# Substitutions in a nanobody against CcmA

The binder covers a surface built mainly from β-strands on cell shape determination protein CcmA from Candidatus Komeilibacteria. Exposed phenylalanine, valine and leucine side chains lie around an arginine, with acidic residues on the strands and adjoining loops.

Target sequence: MFQNPPQTQKDKGSAETFIGPSVKLEGNFSGEGDVVIEGVMTGNLATKGDIRVGQGASIEAEVRSKNALIAGKVKGNITIGGHLKLASSAIINGDIRTFSLAIDEGAVVNGKIIMGKEKPIKDALSSDMPVDKSKA

The binder is a 119-residue nanobody (VHH), with this starting sequence: EVQLVESGGGVVQPGGSLRLSCAASGSIAGARQTAWYRQAPGKQRELVALILRSGRTNSADSVKGRFTISRVNAKDTVYLQMNSLRPEDTALYYCYMWRIRSSEHNEYWGQGTLVTVSS

The predicted pose of the binder on its target:
Amino acid sequence: MFQNPPQTQKDKGSAETFIGPSVKLEGNFSGEGDVVIEGVMTGNLATKGDIRVGQGASIEAEVRSKNALIAGKVKGNITIGGHLKLASSAIINGDIRTFSLAIDEGAVVNGKIIMGKEKPIKDALSSDMPVDKSKA
Amino acid sequence: EVQLVESGGGVVQPGGSLRLSCAASGSIAGARQTAWYRQAPGKQRELVALILRSGRTNSADSVKGRFTISRVNAKDTVYLQMNSLRPEDTALYYCYMWRIRSSEHNEYWGQGTLVTVSS
């Protein structure tokens, strides 16, 4: 049972990304699969998948994803195409755009929140992409 | 709704071993993340080890090589094998699961099981 091989060298568009607690990552991060962050990240973070920011994670970045669950600290603007959940430990400093939002008691948001049916990423994703389907 | 119940905590001497179990009341197959976290007195909760949906695992540096996370989907159970325990491993250990259901993200936490490493 050699399940330690990185089976995702093929990443069929669902490759997961994990940024561990002792990792500090700087730069632009673009992906198609889910992202789990328990460490520190600075820059830009975008994925077509879902993002989870762990309780111990600290993000200083523009964040874009399909859905997201945030339990850690984010300094930057957050643009979610679908559903955003802020756990009770979340601390957000920046603006939020999302279709729908759930906020657990205790979460902190310092910024503007815009919710509803919008195309939140017009400059980066919606230009040439056939987002005409727009949704389900 | 899923309930997570940890067991296997206890008092052990330095250098000893413990295996923690986390029984889920629902399927853990397909969970985006299953994990163990711990919280020592006066400290924030920290990740110990996790398993991603693909089965890839990762551990915090402080426990790497000593702790191993695993799961058995047929039993809906996640395990943490802890070897070479040290006094600084003393903490309340929590089982965690992140699951997406009908586009909603769900987090589930257990109540915790206490591990005390003392001479």

Nothing here comes from an experiment: the structures and all effects on binding are computed predictions. Numbering runs sequentially along each chain and follows no antibody scheme.

At the start, the binder's CDR1 reaches target Asp34 and Asp50, while CDR2 and the framework cover target Glu16, Phe18 and Glu38. CDR3 lies across target Arg52 and Leu69. Each round makes substitutions in the parent sequence, meaning the best binder design so far.

## Round 1: Y96R and S103Q

The predicted binding outlook for Y96R with S103Q is strongly negative. In the parent's CDR3, Tyr96 rests against target Arg52 and hydrogen-bonds to it, while Ser103 only grazes target Asn67 and His83. The variant cannot be placed reliably, so its contacts are unknown. Repulsion between the new arginine and target Arg52 is plausible, though neither substitution is tested alone. Both are dropped.

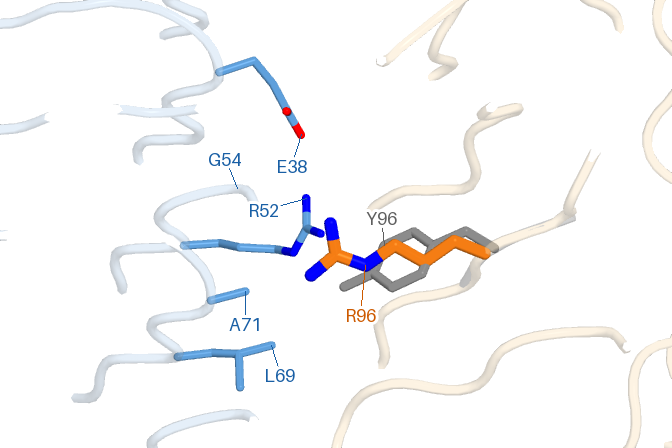
Y96R laid onto the parent's pose near target Glu38, Arg52 and Leu69, with the old side chain gray, the new one orange and target residues blue. In every panel, a dashed line is a polar contact in that particular model; only those that persist from model to model count as bonds in the text.

## Round 2: Q33M and S103G

For binding to CcmA, Q33M with S103G is predicted to be beneficial. In CDR1, Gln33 hydrogen-bonds to target Arg52, whereas Met33 packs against both that arginine and target Val36. In CDR3, Gly103 remains peripheral, just brushing target His83. Methionine's flexible, nonpolar chain may suit the valine, but glycine could also help by freeing the loop. Both enter the parent sequence.

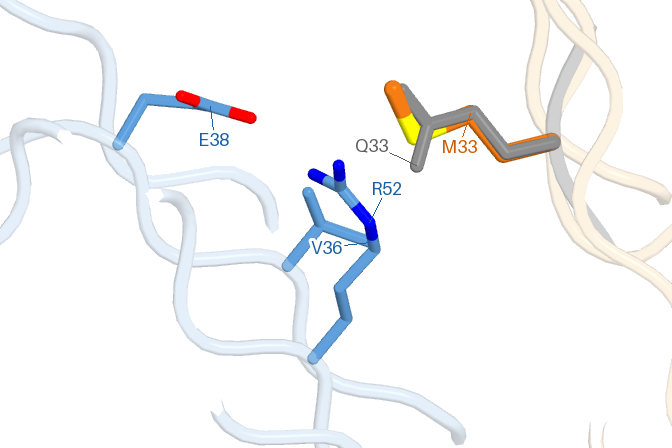
Q33M beside target Val36, Glu38 and Arg52, with the old binder laid onto the new pose.

## Round 3: N58L

Swap in N58L and the nanobody is expected to bind more weakly. Asn58 in CDR2 lies against target Phe18, and leucine does the same. The contacts do not explain the loss, but evidently a more hydrophobic neighbour for an aromatic ring is no guarantee of improvement. The parent keeps Asn58.

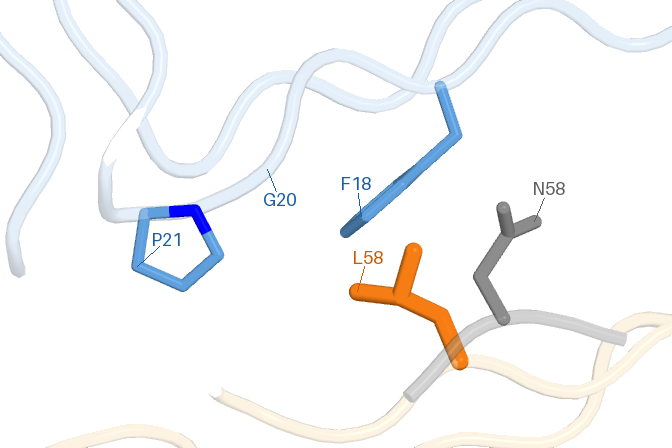
N58L next to target Phe18, Gly20 and Pro21.

## Round 4: Y96Q and G103Y

The prediction is that Y96Q with G103Y leaves binding about unchanged. Binder Gln96 loses the tyrosine's hydrogen bond and hardly reaches target Arg52. Meanwhile, binder Tyr103 settles against target His83, and binder Trp98 gains contact with target Val36. Gains and losses within CDR3 may cancel out. The parent sequence stays as it is.

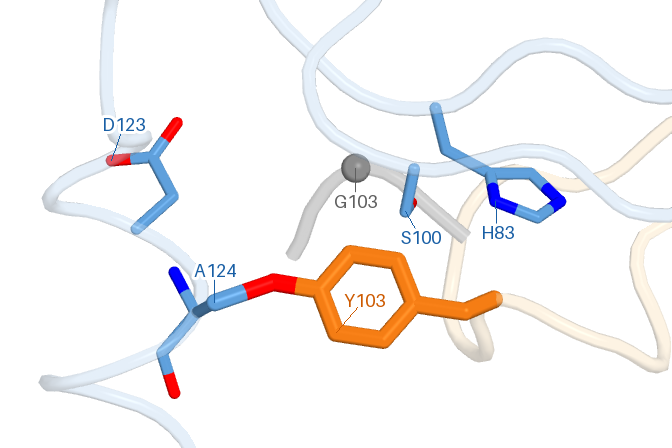
G103Y near target His83, with the old binder laid onto the new pose.

## Round 5: L52F and E107K

The L52F and E107K variant, set against the parent sequence, is a weaker predicted binder. In CDR2, Leu52 contacts target Glu16, and phenylalanine extends this to target Phe18 and Val36. In CDR3, Glu107 forms a salt bridge with target Arg52. Lysine pairs with target Asp104 instead and sits near the like charge of target Lys85.

Elsewhere, binder Tyr37 gains packing against target Glu38, and binder Arg53 loses its backbone hydrogen bond to target Glu16. The charge reversal may cost more than the added packing returns, although this round cannot separate them. The pair is not kept.

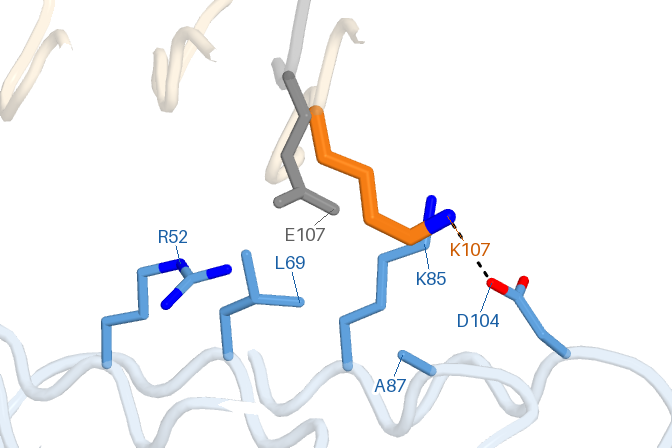
E107K among target Arg52, Leu69, Lys85, Ala87 and Asp104.

## Round 6: R53P and S54Q

For R53P with S54Q, the computed binding outlook is sharply negative. The parent's Arg53 and Ser54 hold target Glu16 through backbone hydrogen bonds, supported by the serine side chain. Both replacements only skim that glutamate. The binder shifts, and its Met33, Leu52 and Trp98 lose contact with target Val36, Glu16 and Asp50, respectively. Proline lacks a backbone NH and glutamine is longer than serine, so either could disrupt this CDR2 turn. Both are discarded.

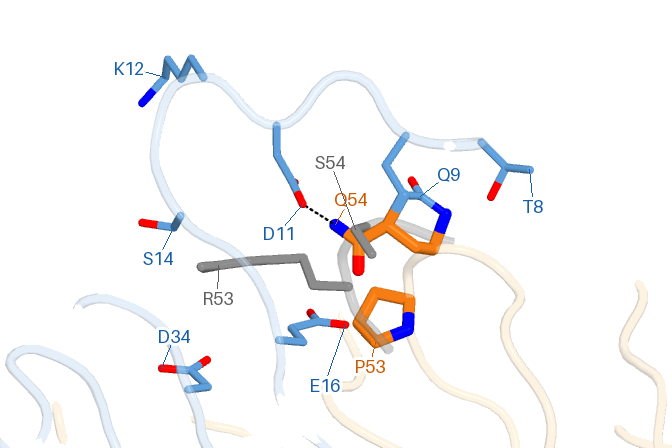
R53P and S54Q near target Ser14, Glu16 and Asp34.

## Round 7: R56S and H105F

For modelled binding, R56S with H105F is detrimental. Arg56 in CDR2 hydrogen-bonds to the backbone of target Glu16, while serine makes no lasting contact. In CDR3, Phe105 keeps the histidine's packing and adds target His83, but cannot hydrogen-bond to the backbone of target Ala68. Binder Trp98 also loses contact with target Ile51. Either substitution could be responsible, and neither is retained.

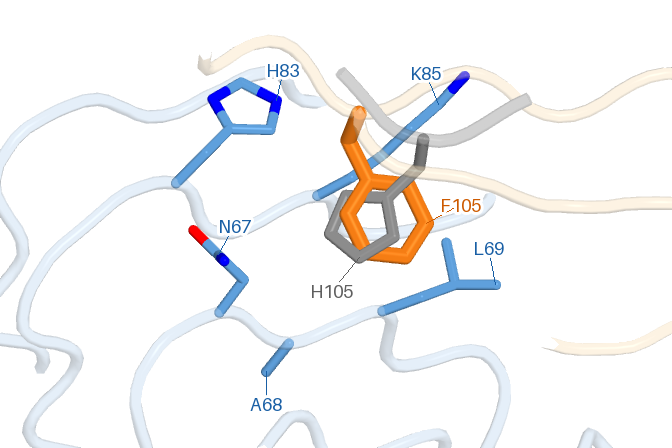
H105F against target Asn67, Ala68, Leu69, His83 and Lys85.

## Round 8: R32Y and S54G

With R32Y and S54G swapped in, the nanobody ends up a far weaker predicted binder. The parent's Arg32, in CDR1, forms salt bridges with target Asp34 and Asp50, and its Ser54 bonds to target Glu16. No dependable pose emerges for the variant. Removing both a positive charge and the serine hydroxyl probably weakens the hold on this acidic region. The parent sequence stands.

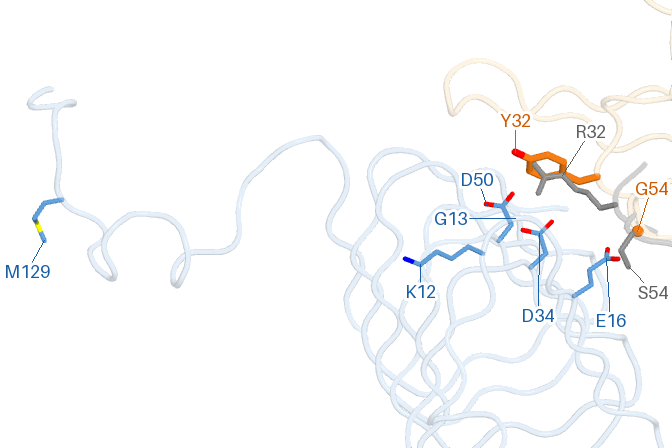
R32Y and S54G with target Glu16, Asp34 and Asp50.

## Round 9: H105Q and E107L

The expectation is that H105Q with E107L greatly weakens binding. In the parent, His105 lies against target Asn67, Ala68, Leu69 and Lys85, and Glu107 pairs with target Arg52. The variant's placement is too uncertain to read contacts from. Leucine cannot make the salt bridge, which fits round 5, but the glutamine may contribute too. Neither carries forward.

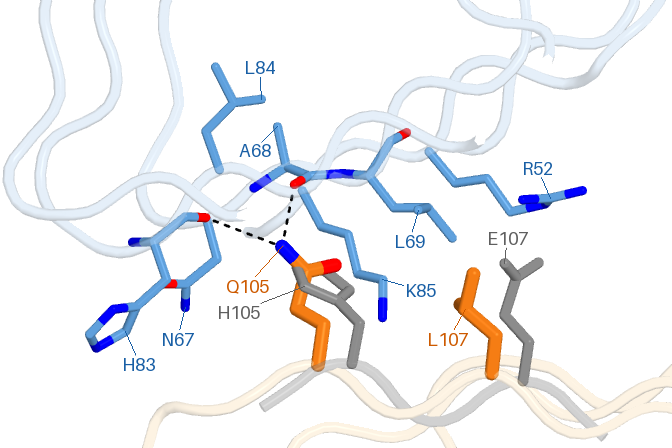
H105Q and E107L near target Arg52, Ala68, Leu69 and Lys85.

## Round 10: N58W and R101S

Compared with the parent sequence, the N58W and R101S variant is modelled as a roughly equivalent binder. Binder Trp58 keeps contact with target Phe18 and adds target Pro21, while CDR3 position 101 has no stable contact before or after. Losses elsewhere may offset the larger ring: binder Met33 leaves target Val36, binder Leu47 leaves target Phe18, and binder Tyr37 loses its hydrogen bond to target Glu38. The parent is retained.

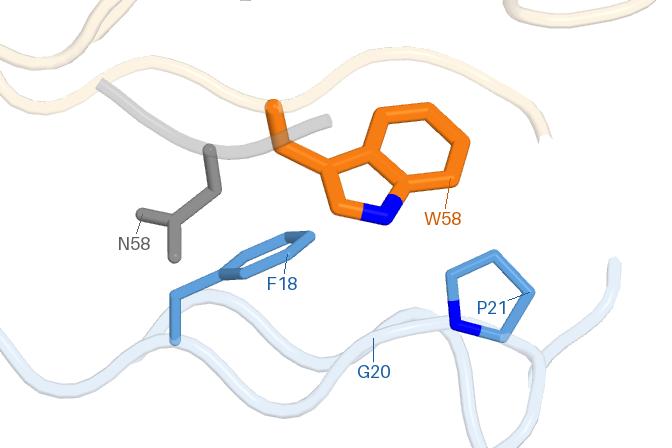
N58W beside target Phe18, Gly20 and Pro21.

## Round 11: L52F

The predicted binding outlook for L52F alone is positive. Where binder Leu52 touches only target Glu16, the phenyl ring also reaches target Thr17, Phe18, Asp34 and Val36. Binder Leu50 gains contact with that valine too. Fuller coverage of this partly hydrophobic patch appears to outweigh the lost backbone hydrogen bond between binder Arg53 and target Glu16.

L52F joins the parent sequence. Because round 5 starts from the same parent, this result points to E107K as the harmful substitution there.

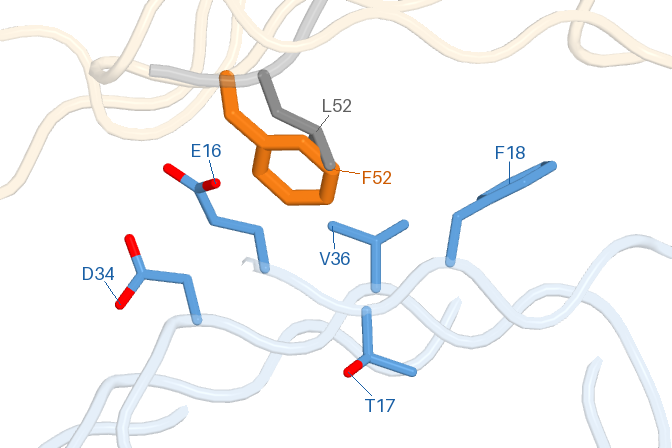
L52F against target Glu16, Thr17, Phe18, Asp34 and Val36.

## Round 12: H105V and N106D

For binding to the target, H105V with N106D is computed to be beneficial. Binder Val105 keeps packing against target Leu69, His83 and Lys85, but gives up contact with target Asn67 and the hydrogen bonds to the backbone of target Ala68 and His83. Binder Asn106 has no persistent contact, and aspartate only brushes target Leu69.

The contacts alone do not explain the gain. A compact, β-branched valine may suit the local backbone, or the added negative charge may help. Both substitutions carry forward.

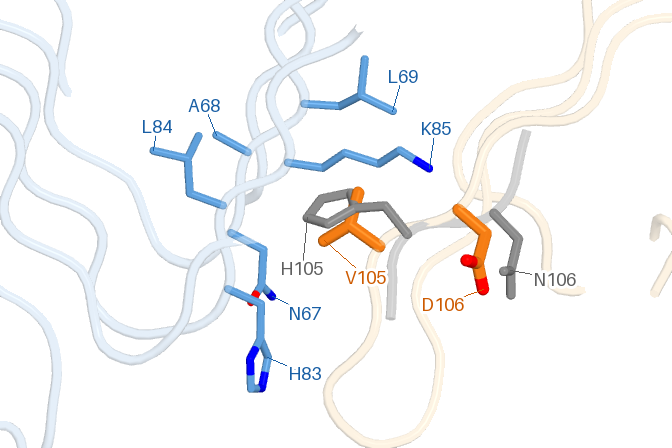
H105V and N106D near target Leu69, His83 and Lys85.

## Round 13: R32Y

Introduce R32Y alone and predicted binding becomes far weaker. Tyrosine packs against target Asp50 and hydrogen-bonds to it, but the arginine's salt bridges to target Asp34 and Asp50 are gone. Binder Ser54 also loses its backbone hydrogen bond to target Glu16. A neutral donor seems a poor substitute for a positive charge between these carboxylates, which could also account for much of round 8. The parent keeps Arg32.

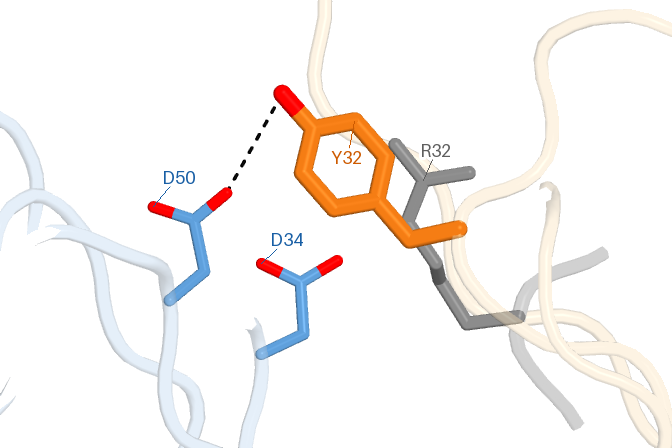
R32Y beside target Asp34 and Asp50.

## Round 14: D106T

D106T is expected to leave binding essentially unchanged. Like the aspartate, threonine makes only glancing contact with target Leu69. The charge therefore seems dispensable at this CDR3 position. The parent keeps Asp106.

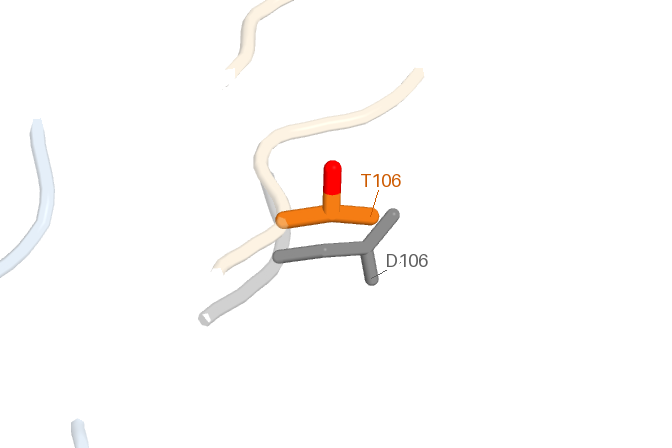
D106T, with no target residue close enough to be drawn.

## Round 15: D106I

Set against the parent sequence, the D106I variant is predicted to bind about equally well. Isoleucine loses even the faint contact with target Leu69, and is not adopted. Acidic, polar and hydrophobic side chains all fare alike here, which suggests, without isolating it, that H105V matters more in round 12.

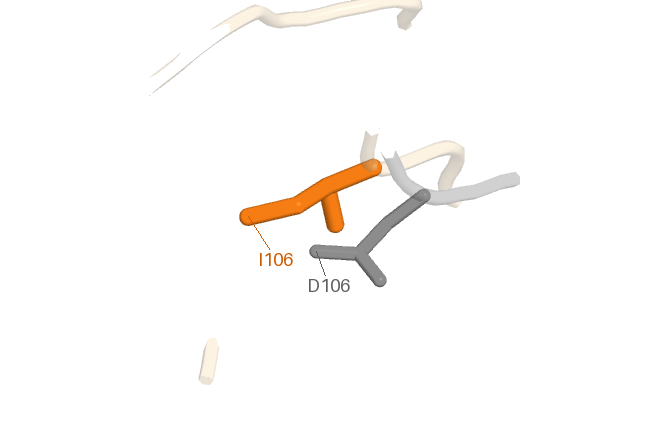
D106I, with no target residue within drawing distance.

## Round 16: I100N

The modelled binding outlook for I100N is neutral. Ile100 in CDR3 rests against target Asp50 and Asn67, whereas asparagine hydrogen-bonds to that aspartate. On this polar patch, the bond appears to be a fair trade for the packing. The parent keeps Ile100.

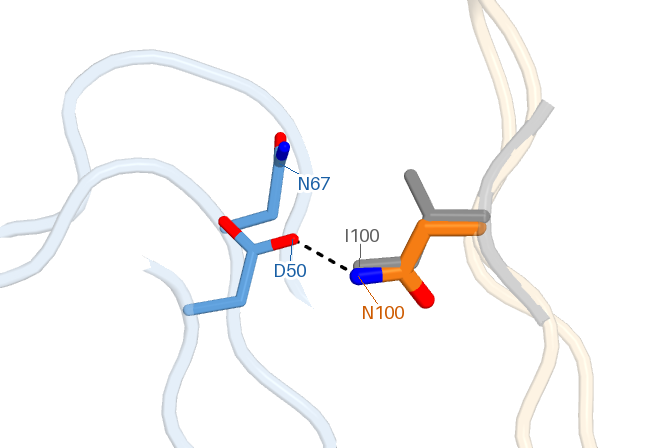
I100N near target Asp50 and Asn67.

## Round 17: N58S and W98L

For predicted binding, N58S with W98L is detrimental. Binder Ser58 still contacts target Phe18. In CDR3, Trp98 spans target Asp50, Ile51, Arg52 and Leu69, while leucine reaches only target Arg52 and Leu69. Losing the broad indole ring is a likely cause, but round 3 shows that position 58 can matter without any visible change in contacts. Both substitutions are dropped.

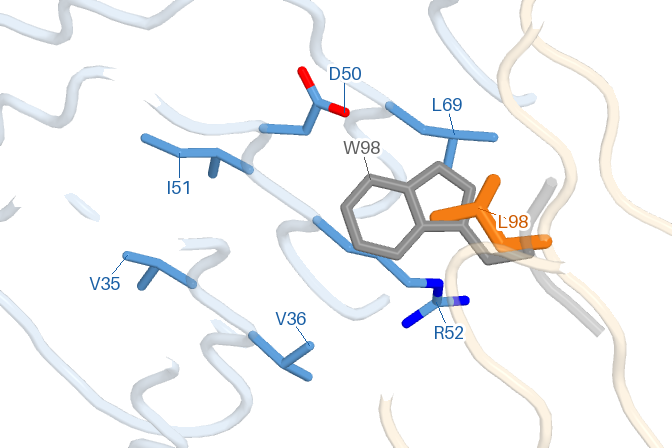
W98L over target Asp50, Ile51, Arg52 and Leu69.

## Round 18: Y96V and W98M

Swap in Y96V and W98M and the nanobody is predicted to bind far more weakly. Binder Val96 loses the tyrosine's hold on target Arg52, and binder Met98 misses target Asp50 and Ile51, as leucine does. Framework Tyr37 gains contact with target Arg52, apparently without making up the difference. Shrinking both aromatic side chains probably leaves the middle of the interface poorly filled. The parent sequence is unchanged.

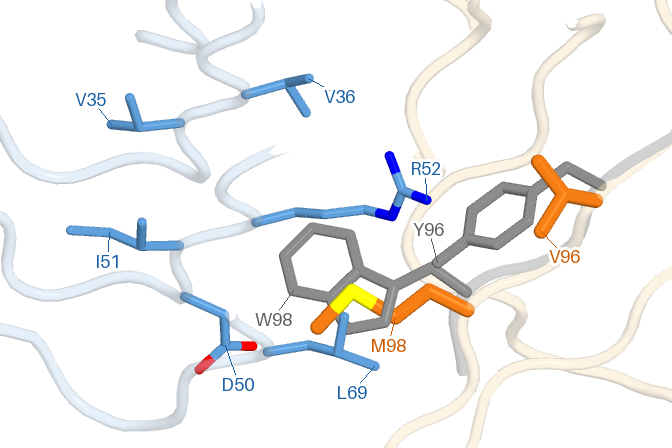
Y96V and W98M near target Asp50, Ile51, Arg52 and Leu69.

## Final design: Q33M, L52F, S103G, H105V and N106D

The best design is the one from round 12, which includes the substitutions from rounds 2 and 11. It is predicted to bind far better than the start, and its interface is modelled with confidence.

Final sequence: EVQLVESGGGVVQPGGSLRLSCAASGSIAGARMTAWYRQAPGKQRELVALIFRSGRTNSADSVKGRFTISRVNAKDTVYLQMNSLRPEDTALYYCYMWRIRSGEVDEYWGQGTLVTVSS

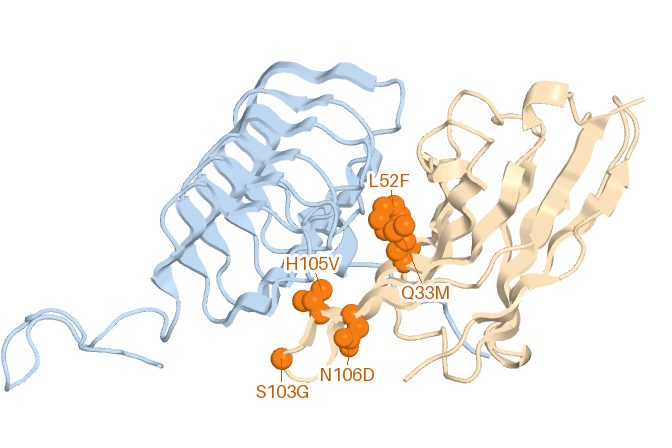
The whole final complex, with the target pale blue, the binder pale orange and side chains that differ from the start as orange spheres.

## What CcmA wants from a binder

The predictions favor matched charges, with binder Arg32 between target Asp34 and Asp50, and binder Glu107 against target Arg52. They also favor an aromatic ring at binder position 52, covering target Phe18 and Val36. Arg32 and Phe52 have the most direct support, since each is tested by a single substitution.

Paired substitutions suggest keeping the binder's broad Trp98 over target Asp50 to Arg52, with Tyr96 beside it, although glutamine at 96 is tolerated alongside G103Y. They also support preserving the CDR2 turn around Ser54, which hydrogen-bonds to target Glu16. Binder Met33 with Gly103, and Val105 with Asp106, are favored as pairs, placing nonpolar side chains on target Val36 and Leu69. Binder position 106 is permissive, and position 100 accepts isoleucine or asparagine.

The predictions argue against tyrosine at binder position 32, leucine at 58 and lysine at 107. They also disfavor combinations that put arginine at 96, proline at 53 or a smaller side chain at 98.